# A nanobody against a Myxococcia carrier domain, edit by edit

The target is a carrier domain-containing protein from Myxococcia. Carrier domains are small helical proteins that ferry tethered intermediates between enzymes.

Target sequence: MIDPVTLSWYTMSTSKTKTNETDSPLLIMVEHMDRDQTIQKIKEIIAETSKLGINADEVGDEPNVVTRLGLQSTQILEITVELENEFGIEFEDTEITEELWTSVGSLADGITAKKG

The binder is a nanobody, and both chains are numbered sequentially as shown.

Starting nanobody: QVQLVETGGGLVQAGGSLRLSCATSGFTGGIAIMGWYRQAPGKERELVASISFRGSINYADSVKGRFTISRDNAKNTISLEMNSLKPDDTAVYYCNIRDLFNPGDNNWGQGTQVTVSS

In silico complex, binder last:
Amino acid sequence: MIDPVTLSWYTMSTSKTKTNETDSPLLIMVEHMDRDQTIQKIKEIIAETSKLGINADEVGDEPNVVTRLGLQSTQILEITVELENEFGIEFEDTEITEELWTSVGSLADGITAKKG
Amino acid sequence: QVQLVETGGGLVQAGGSLRLSCATSGFTGGIAIMGWYRQAPGKERELVASISFRGSINYADSVKGRFTISRDNAKNTISLEMNSLKPDDTAVYYCNIRDLFNPGDNNWGQGTQVTVSS
């Protein structure tokens, strides 16, 4: 039997290694993404879901992301659904606003607030 | 420019029913909350029922089980079916569209009077 110290070390060394599902430190590490990782995933989802023929880097960090990319209401809703699915959250309808959608940064902050 | 016209108000006895209708024009769709509000004399305007762009419906506690909001996108109308009316339901009823991506665009109709006699 692998001793507890060795198993604990193994679960802390990488977030991509398949590990003990009941390990509280591993669950925290697997589910916790920093803001930059969240922003990168949001950009990937926008690029893929919008079907604008752009890559994640072309989404950009600048404000006014909806206007800059020419996103229509249907695309905004589709992207919002994909963000909810990816991050395991559900926005209230009143939260899906211009303020939330100001930038990929504001989207990331909104997602983080919902994950509490 | 968005225009909202309420119809269907009137005088009704307690226990009776009315159906309000709101004809909408100039609203091209989008991320919006549509609904009915009411204002009784000397009181603040209050939410009665709302329906979101995703179809989520909310009712004031005072009207749950008695009122039903619906939307017909083909006819650009929002309706409020009011059953088991009470004197406390007496108010001017307003249709509203709140555009969540244009926060300065909070559009109201002229209102329709509902009077419930005891």
């Amino acid at each position: 039997m692998i001793d507890p110290v060795t198993l604990s070390w193994y679960t802390m060394s990488t977030s991509k290694t398949k590990t003990n599902e009941t390990d509280s430190p591993l669950l925290i590490m697997v589910e916790h993404m920093d803001r930059d990782q969240t922003i990168q995933k949001i950009k990937e989802i926008i690029a893929e879901t919008s079907k604008l023929g752009i890559n994640a880097d072309e989404v950009g960090d600048e404000p006014n992301v909806v206007t800059r990319l020419g996103l229509q209401s249907t695309q905004i809703l589709e992207i919002t659904v994909e963000l909810e699915n990816e991050f395991g959250i559900e926005f209230e309808d009143t939260e899906i606003t211009e303020e939330l959608w100001t930038s990929v940064g504001s989207l990331a902050d909104g997602i983080t607030a919902k994950k509490g | 420019q968005v225009q909202l016209v309420e119809t269907g108000g009137g005088l009704v006895q307690a226990g009776g029913s009315l159906r309000l209708s709101c004809a909408t024009s100039g609203f091209t769709g989008g991320i919006a909350i549509m609904g009915w509000y009411r204002q009784a004399p000397g009181k603040e305007r209050e939410l009665v029922a709302s329906i979101s762009f995703r179809g989520s419906i909310n009712y004031a506690d005072s009207v749950k089980g008695r009122f039903t909001i619906s939307r017909d996108n083909a006819k650009n109308t929002i309706s409020l079916e009011m059953n088991s009316l009470k004197p406390d339901d007496t108010a001017v009823y307003y249709c509203n569209i709140r555009d969540l991506f244009n926060p300065g665009d909070n559009n109201w109709g002229q209102g329709t009077q509902v009077t419930v006699s005891s």

No laboratory measurements stand behind what follows; the structures and the binding effects are all computed.

In its modelled pose, the starting design placed all three binding loops on a patch where the target's acidic and greasy residues sit side by side. From CDR1, I31 lay against target S73, I76 and L77, and I33 touched T94. In CDR2, S52 hydrogen-bonded to D93, F53 covered L77, D93 and I96, and R54 formed salt bridges with E84 and D93 while its side chain reached the backbone of F91. In CDR3, L100 rested on T97 and paired backbone to backbone with E98, while F101 sat among I76, T97, E98 and W101. This design was the first reference.

## F53I

Introduced into the reference, F53I was predicted to produce a plain loss in binding to the target. F53 had spread its ring over target L77, D93 and I96 from CDR2. The variant gave no reliable pose, so the fate of those contacts is unknown. A likely reason is that isoleucine, though still greasy, lacks the flat aromatic surface of phenylalanine. The starting design remained the reference.

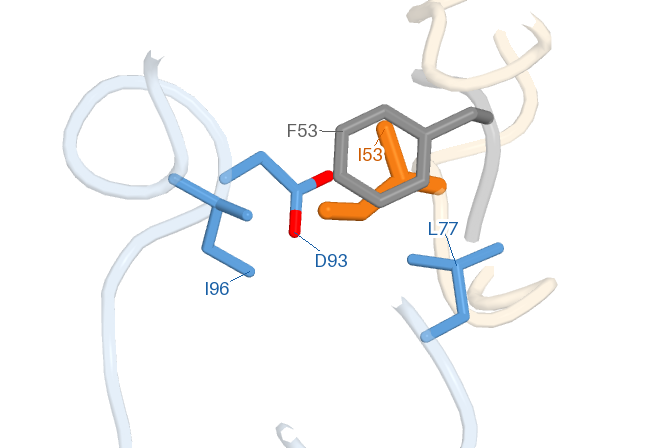
F53I in close-up, with the old side chain in gray, the new one in orange and target residues L77, D93 and I96 in blue. In every panel, a dashed line is a polar contact in that particular model; the text counts only contacts that most of the models share.

## F53T with F101I

This variant changed a CDR2 and a CDR3 phenylalanine together. The pair appeared, by prediction, to compromise binding severely. F53 had covered L77, D93 and I96, and F101 had packed against I76, T97, E98 and W101. No trustworthy pose came back for the variant. Both edits removed an aromatic ring, which probably cost buried surface, but the result can't be divided between them. The reference was unchanged.

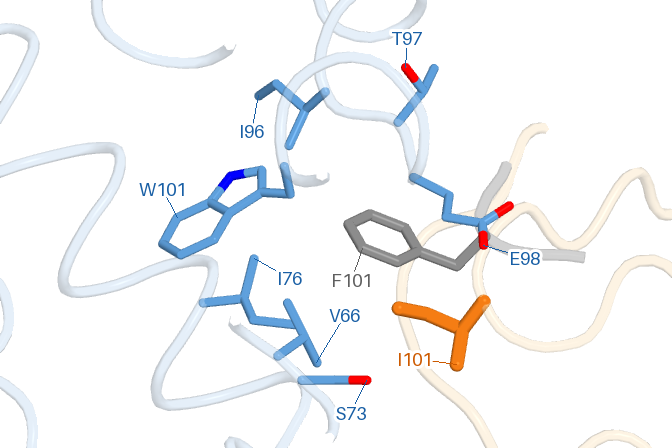
F101I laid onto the earlier design's pose, near target residues V66, S73, I76, I96, T97, E98 and W101.

## G30P with L100V

Here a CDR1 glycine became proline while a CDR3 leucine was shortened to valine. The model predicted a much weaker interface with the target. G30 had made only a marginal contact with S73, whereas L100 had packed on T97 and shared a backbone pairing with E98. The variant's pose was too uncertain to read. Proline's rigidity may have disturbed CDR1, but the two edits were never separated. The reference stood.

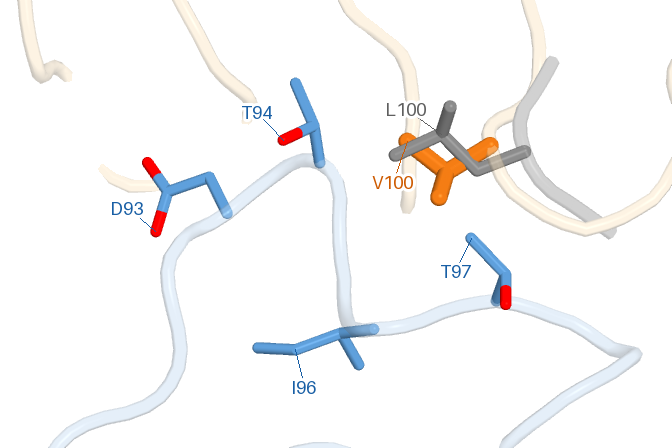
L100V laid onto the earlier design's pose, near target residues D93, T94, I96 and T97.

## G29S

Introduced into the reference, G29S was predicted to produce a plain gain in binding to the target. G29, in CDR1, had made no lasting contact, and the serine that replaced it only grazed target S73. So slight a contact doesn't explain the gain; serine may simply have made a flexible glycine stretch less mobile. The variant became the new reference, and S29 was carried forward.

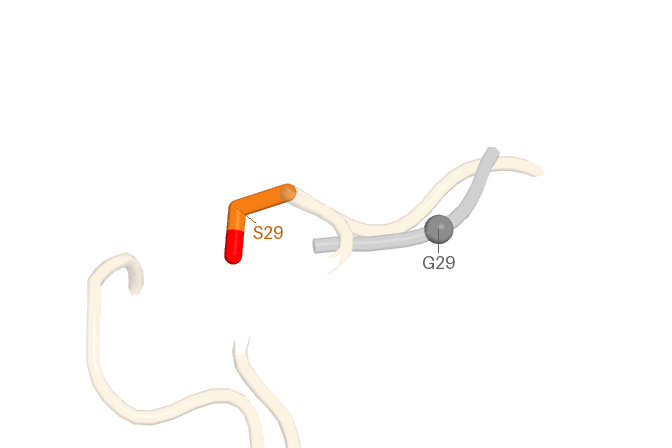
G29S, with the old binder laid onto the new pose; no target residue is close enough to be drawn.

## G30V

On the reference carrying S29, G30V appeared neutral in the prediction. The glycine had no steady contact there. Valine gained some: its backbone hydrogen-bonded to target S73, and its side chain rested on S73 and T74. These additions brought no predicted improvement, and the contacts don't show what offset them. The edit was not carried forward, so G30 stayed.

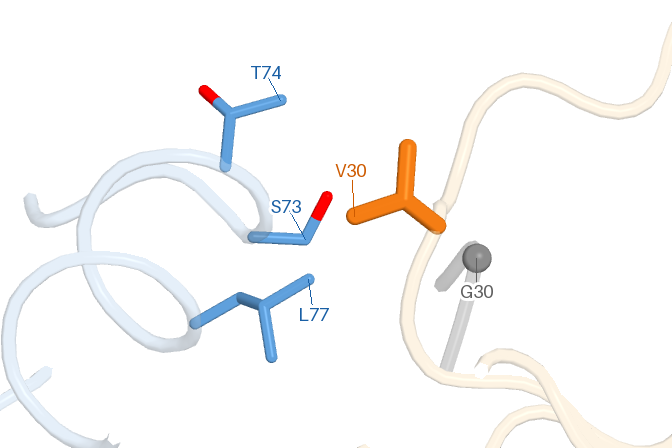
G30V in close-up beside target residues S73, T74 and L77.

## S52E

The model predicted that S52E would weaken the interface with the target drastically. S52, in CDR2, had hydrogen-bonded to target D93 and packed against it. With glutamate there, no dependable pose emerged. The likely problem is charge, since the edit set a second negative group against an acidic residue. The reference kept S52.

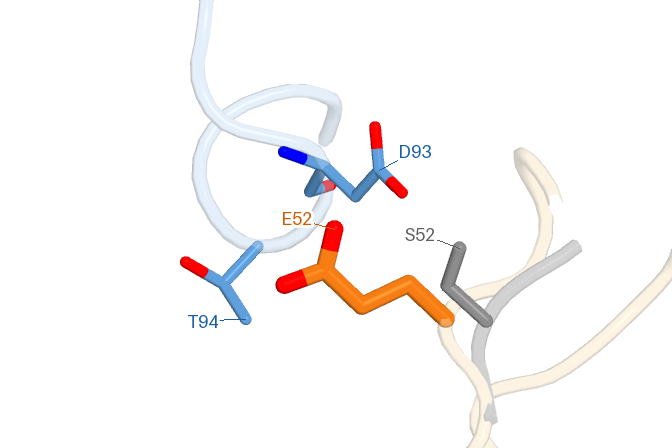
S52E laid onto the earlier design's pose, near target residues D93 and T94.

## I31V with F101L

This variant trimmed one greasy residue in CDR1 and replaced another in CDR3. Introduced together into the reference, the edits were predicted to produce a plain loss in binding to the target. I31 had touched S73, I76 and L77, but V31 kept only S73. F101 had touched I76, T97, E98 and W101, but L101 kept only T97. The smaller side chains probably left greasy target surface uncovered, though the share owed to each edit is unclear. The reference held.

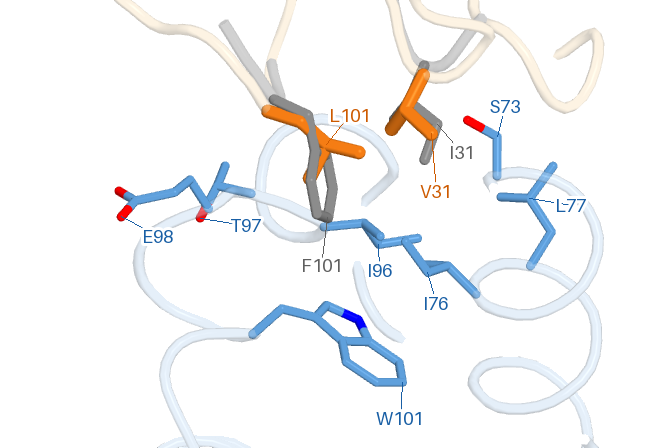
I31V and F101L in close-up, with target residues S73, I76, L77, I96, T97, E98 and W101.

## L100N

L100N appeared to boost binding, a plain gain by prediction. In CDR3, L100 had packed on target T94 and T97 and paired its backbone with E98. N100 gave up the T94 contact and that pairing, but its side chain hydrogen-bonded to the backbones of D93 and I96, and it still lay against T97. A polar side chain probably suited the exposed backbone groups here better than a greasy one. The variant became the reference, now with S29 and N100.

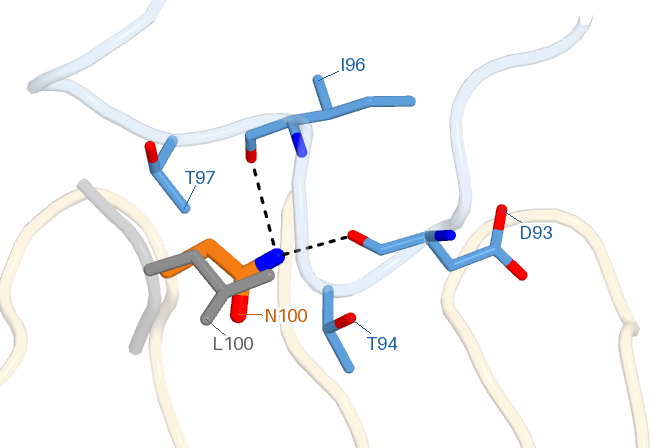
L100N in close-up beside target residues D93, T94, I96 and T97.

## R54L

The model predicted that R54L would weaken the interface with the target by a large margin. R54, in CDR2, had made salt bridges with target E84 and D93, and its side chain had also bonded to the backbone of F91. Leucine can form none of these, and the variant's pose was not reliable. Losing the positive charge beside two acids is the probable cause. R54 stayed in the reference.

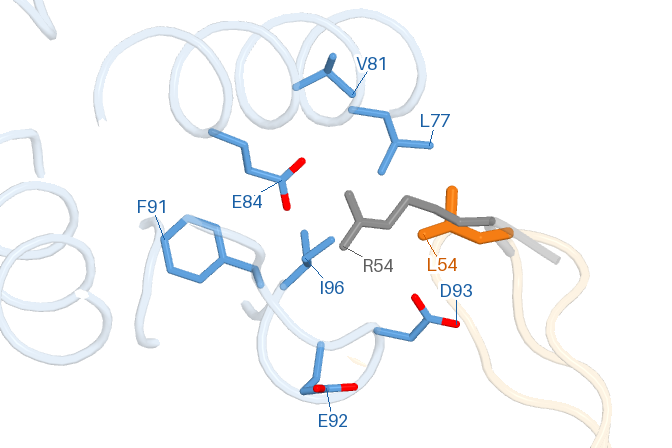
R54L in close-up, with target residues L77, V81, E84, F91, E92, D93 and I96.

## S29N with I31K

Both edits fell in CDR1. Introduced into the reference, they were predicted to produce a large loss in binding to the target. S29 had been hydrogen-bonding to target S73 through its backbone, while I31 had packed on S73, I76 and L77. The variant settled into no clear pose. A charged lysine was probably a poor replacement for isoleucine against I76 and L77, but the contribution of S29N is unknown. The reference was retained.

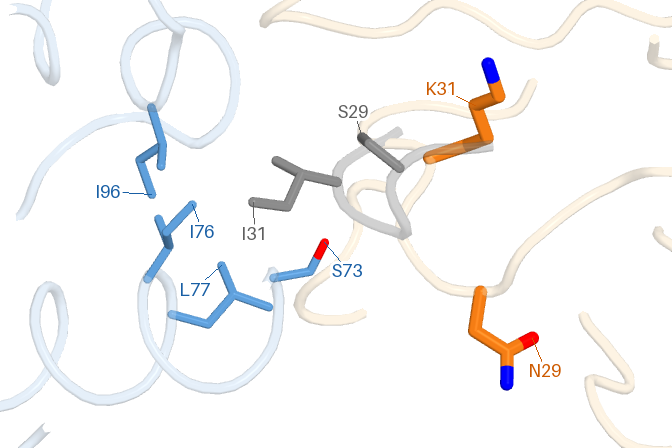
S29N and I31K laid onto the earlier design's pose, near target residues S73, I76, L77 and I96.

## G30V with N100G

This variant brought back G30V and paired it with the removal of the asparagine side chain at CDR3 position 100. Together they appeared to boost binding, again a plain predicted gain. V30 made a backbone hydrogen bond to target S73 and packed on S73 and T74. G100 lost N100's bonds to the D93 and I96 backbones, keeping only faint contact with I96 and T97. Nearby, F101 gained V66 and a backbone pairing with E98, while I31 let go of L77 and I33 of T94. Glycine may have given CDR3 the freedom to seat F101 more deeply, though neither edit can claim the gain alone. The reference now carried S29, V30 and G100.

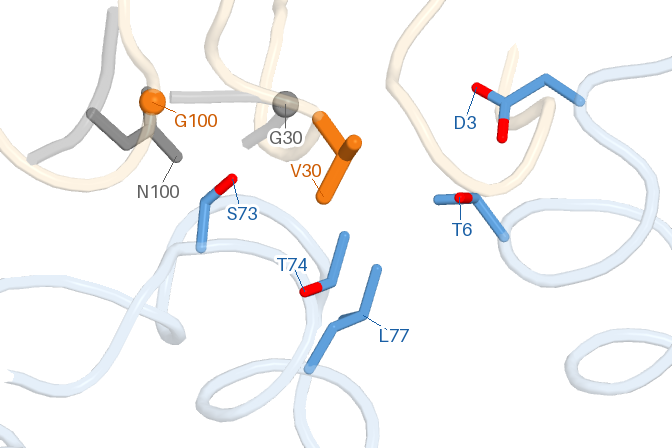
G30V and N100G, with the old binder laid onto the new pose, near target residues D3, T6, S73, T74 and L77.

## F101L

The model predicted that F101L, tried alone, would plainly weaken the interface with the target. F101 had packed on target V66, I76, T97, E98 and W101 and paired its backbone with E98. L101 kept I76, T97 and W101 but lost V66 and E98. Contacts gained by I33, R54 and G100 did not make up the difference. Leucine is greasy but has no ring, which probably left this pocket less well filled. F101 stayed.

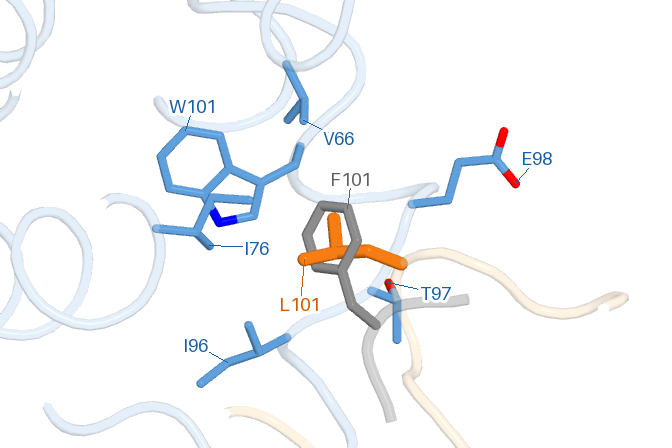
F101L in close-up, with target residues V66, I76, I96, T97, E98 and W101.

## S52E with G100L

Introduced together into the reference, these CDR2 and CDR3 edits were predicted to produce a large loss in binding to the target. E52 still packed on D93, but as a like charge and without serine's hydrogen bond. L100 packed on T97 and paired its backbone with E98, as the starting leucine had. F101, meanwhile, lost V66 and its own pairing with E98. Repulsion at D93 is a plausible cause, though this variant can't separate it from the effect of G100L. The reference was kept.

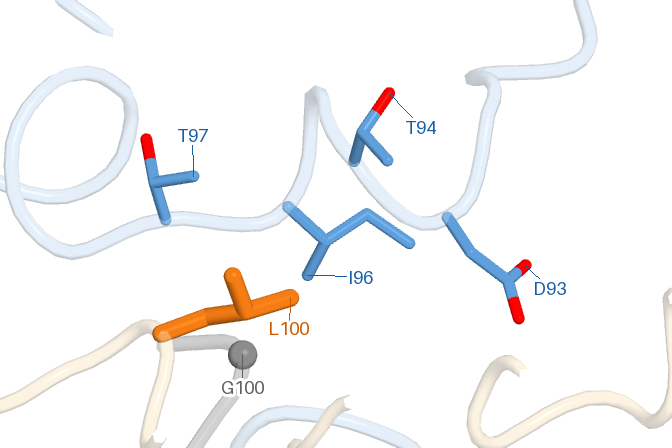
G100L in close-up beside target residues D93, T94, I96 and T97.

## S52E on the newer reference

Tried alone on the newer reference, S52E appeared to compromise binding, with a large predicted loss. This time the pose was readable: E52 remained packed against target D93, with the hydrogen bond gone and two negative charges close together. R54 added a backbone hydrogen bond to D93, which did not rescue the variant. Charge repulsion again fits. S52 stayed.

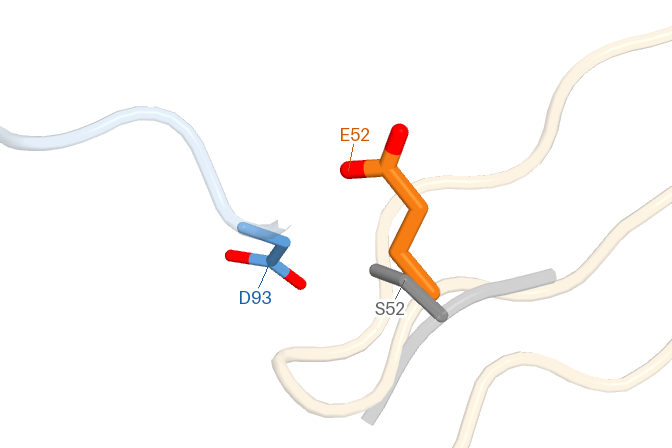
S52E in close-up beside target residue D93.

## G55S

The model predicted that G55S would leave the interface with the target essentially intact. G55, at the edge of CDR2, had only skimmed target D93, and S55 made no lasting contact. With so little at stake on either side, a neutral result is unsurprising. The edit was not carried forward.

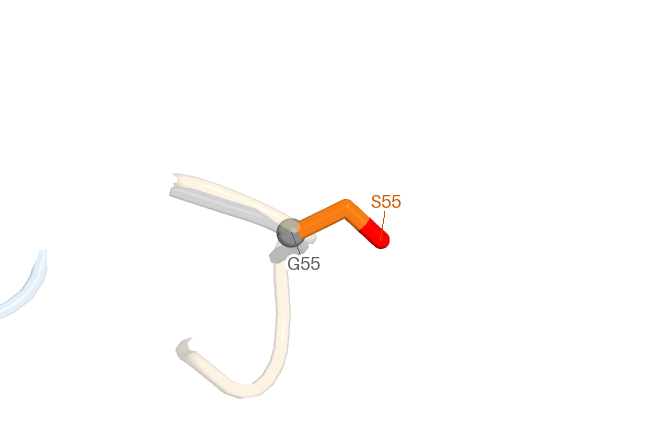
G55S in close-up; no target residue is close enough to be drawn.

## G100K

Introduced into the reference, G100K was predicted to produce a large loss in binding to the target. G100 had touched I96 and T97 only lightly, and the lysine variant returned no clear pose. The target's nearby acids might have seemed to welcome a positive charge, so the contacts don't explain the result; the bulk of the long side chain may be to blame. G100 stayed.

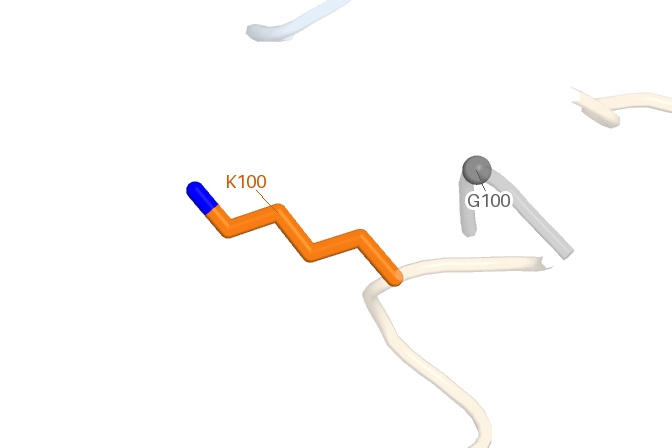
G100K laid onto the earlier design's pose; no target residue is close enough to be drawn.

## The final design

The best design overall was the reference carrying G29S, G30V and L100G, the last reached by way of asparagine. It was predicted to bind far better than the starting design, and its modelled interface was confident.

Final nanobody: QVQLVETGGGLVQAGGSLRLSCATSGFTSVIAIMGWYRQAPGKERELVASISFRGSINYADSVKGRFTISRDNAKNTISLEMNSLKPDDTAVYYCNIRDGFNPGDNNWGQGTQVTVSS

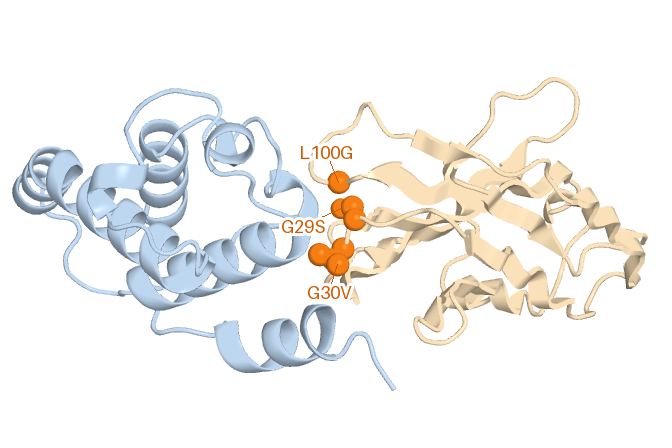
The whole final complex, with the target in pale blue, the binder in pale orange and the side chains that differ from the start as orange spheres.

## What this target wants from a binder

The predictions favor a CDR2 that answers the target's acids. Position 54 wants a positive, hydrogen-bonding side chain: R54 reached E84, D93 and the F91 backbone, and leucine there cost a great deal. Position 52 wants something small, polar and uncharged beside D93; glutamate failed each time it was tried, with or without a partner edit.

They also favor aromatic rings at 53 and 101. F53 covers L77, D93 and I96, and isoleucine alone was worse. F101 fills the area around V66, I76, T97, E98 and W101, and leucine alone was worse. At 31, isoleucine against S73 and I76 looks worth keeping, although valine and lysine were tested only alongside other edits.

Serine at 29 helped on its own. Valine at 30 was neutral alone and part of a gain when paired with N100G, so its value may depend on its surroundings. Position 100 favored asparagine over leucine, then accepted glycine in that same pairing; lysine there is best avoided. Position 55 seems to matter little, at least for a change from glycine to serine. Above all, the predictions advise against negative charge near D93 and against giving up R54 or the two phenylalanines.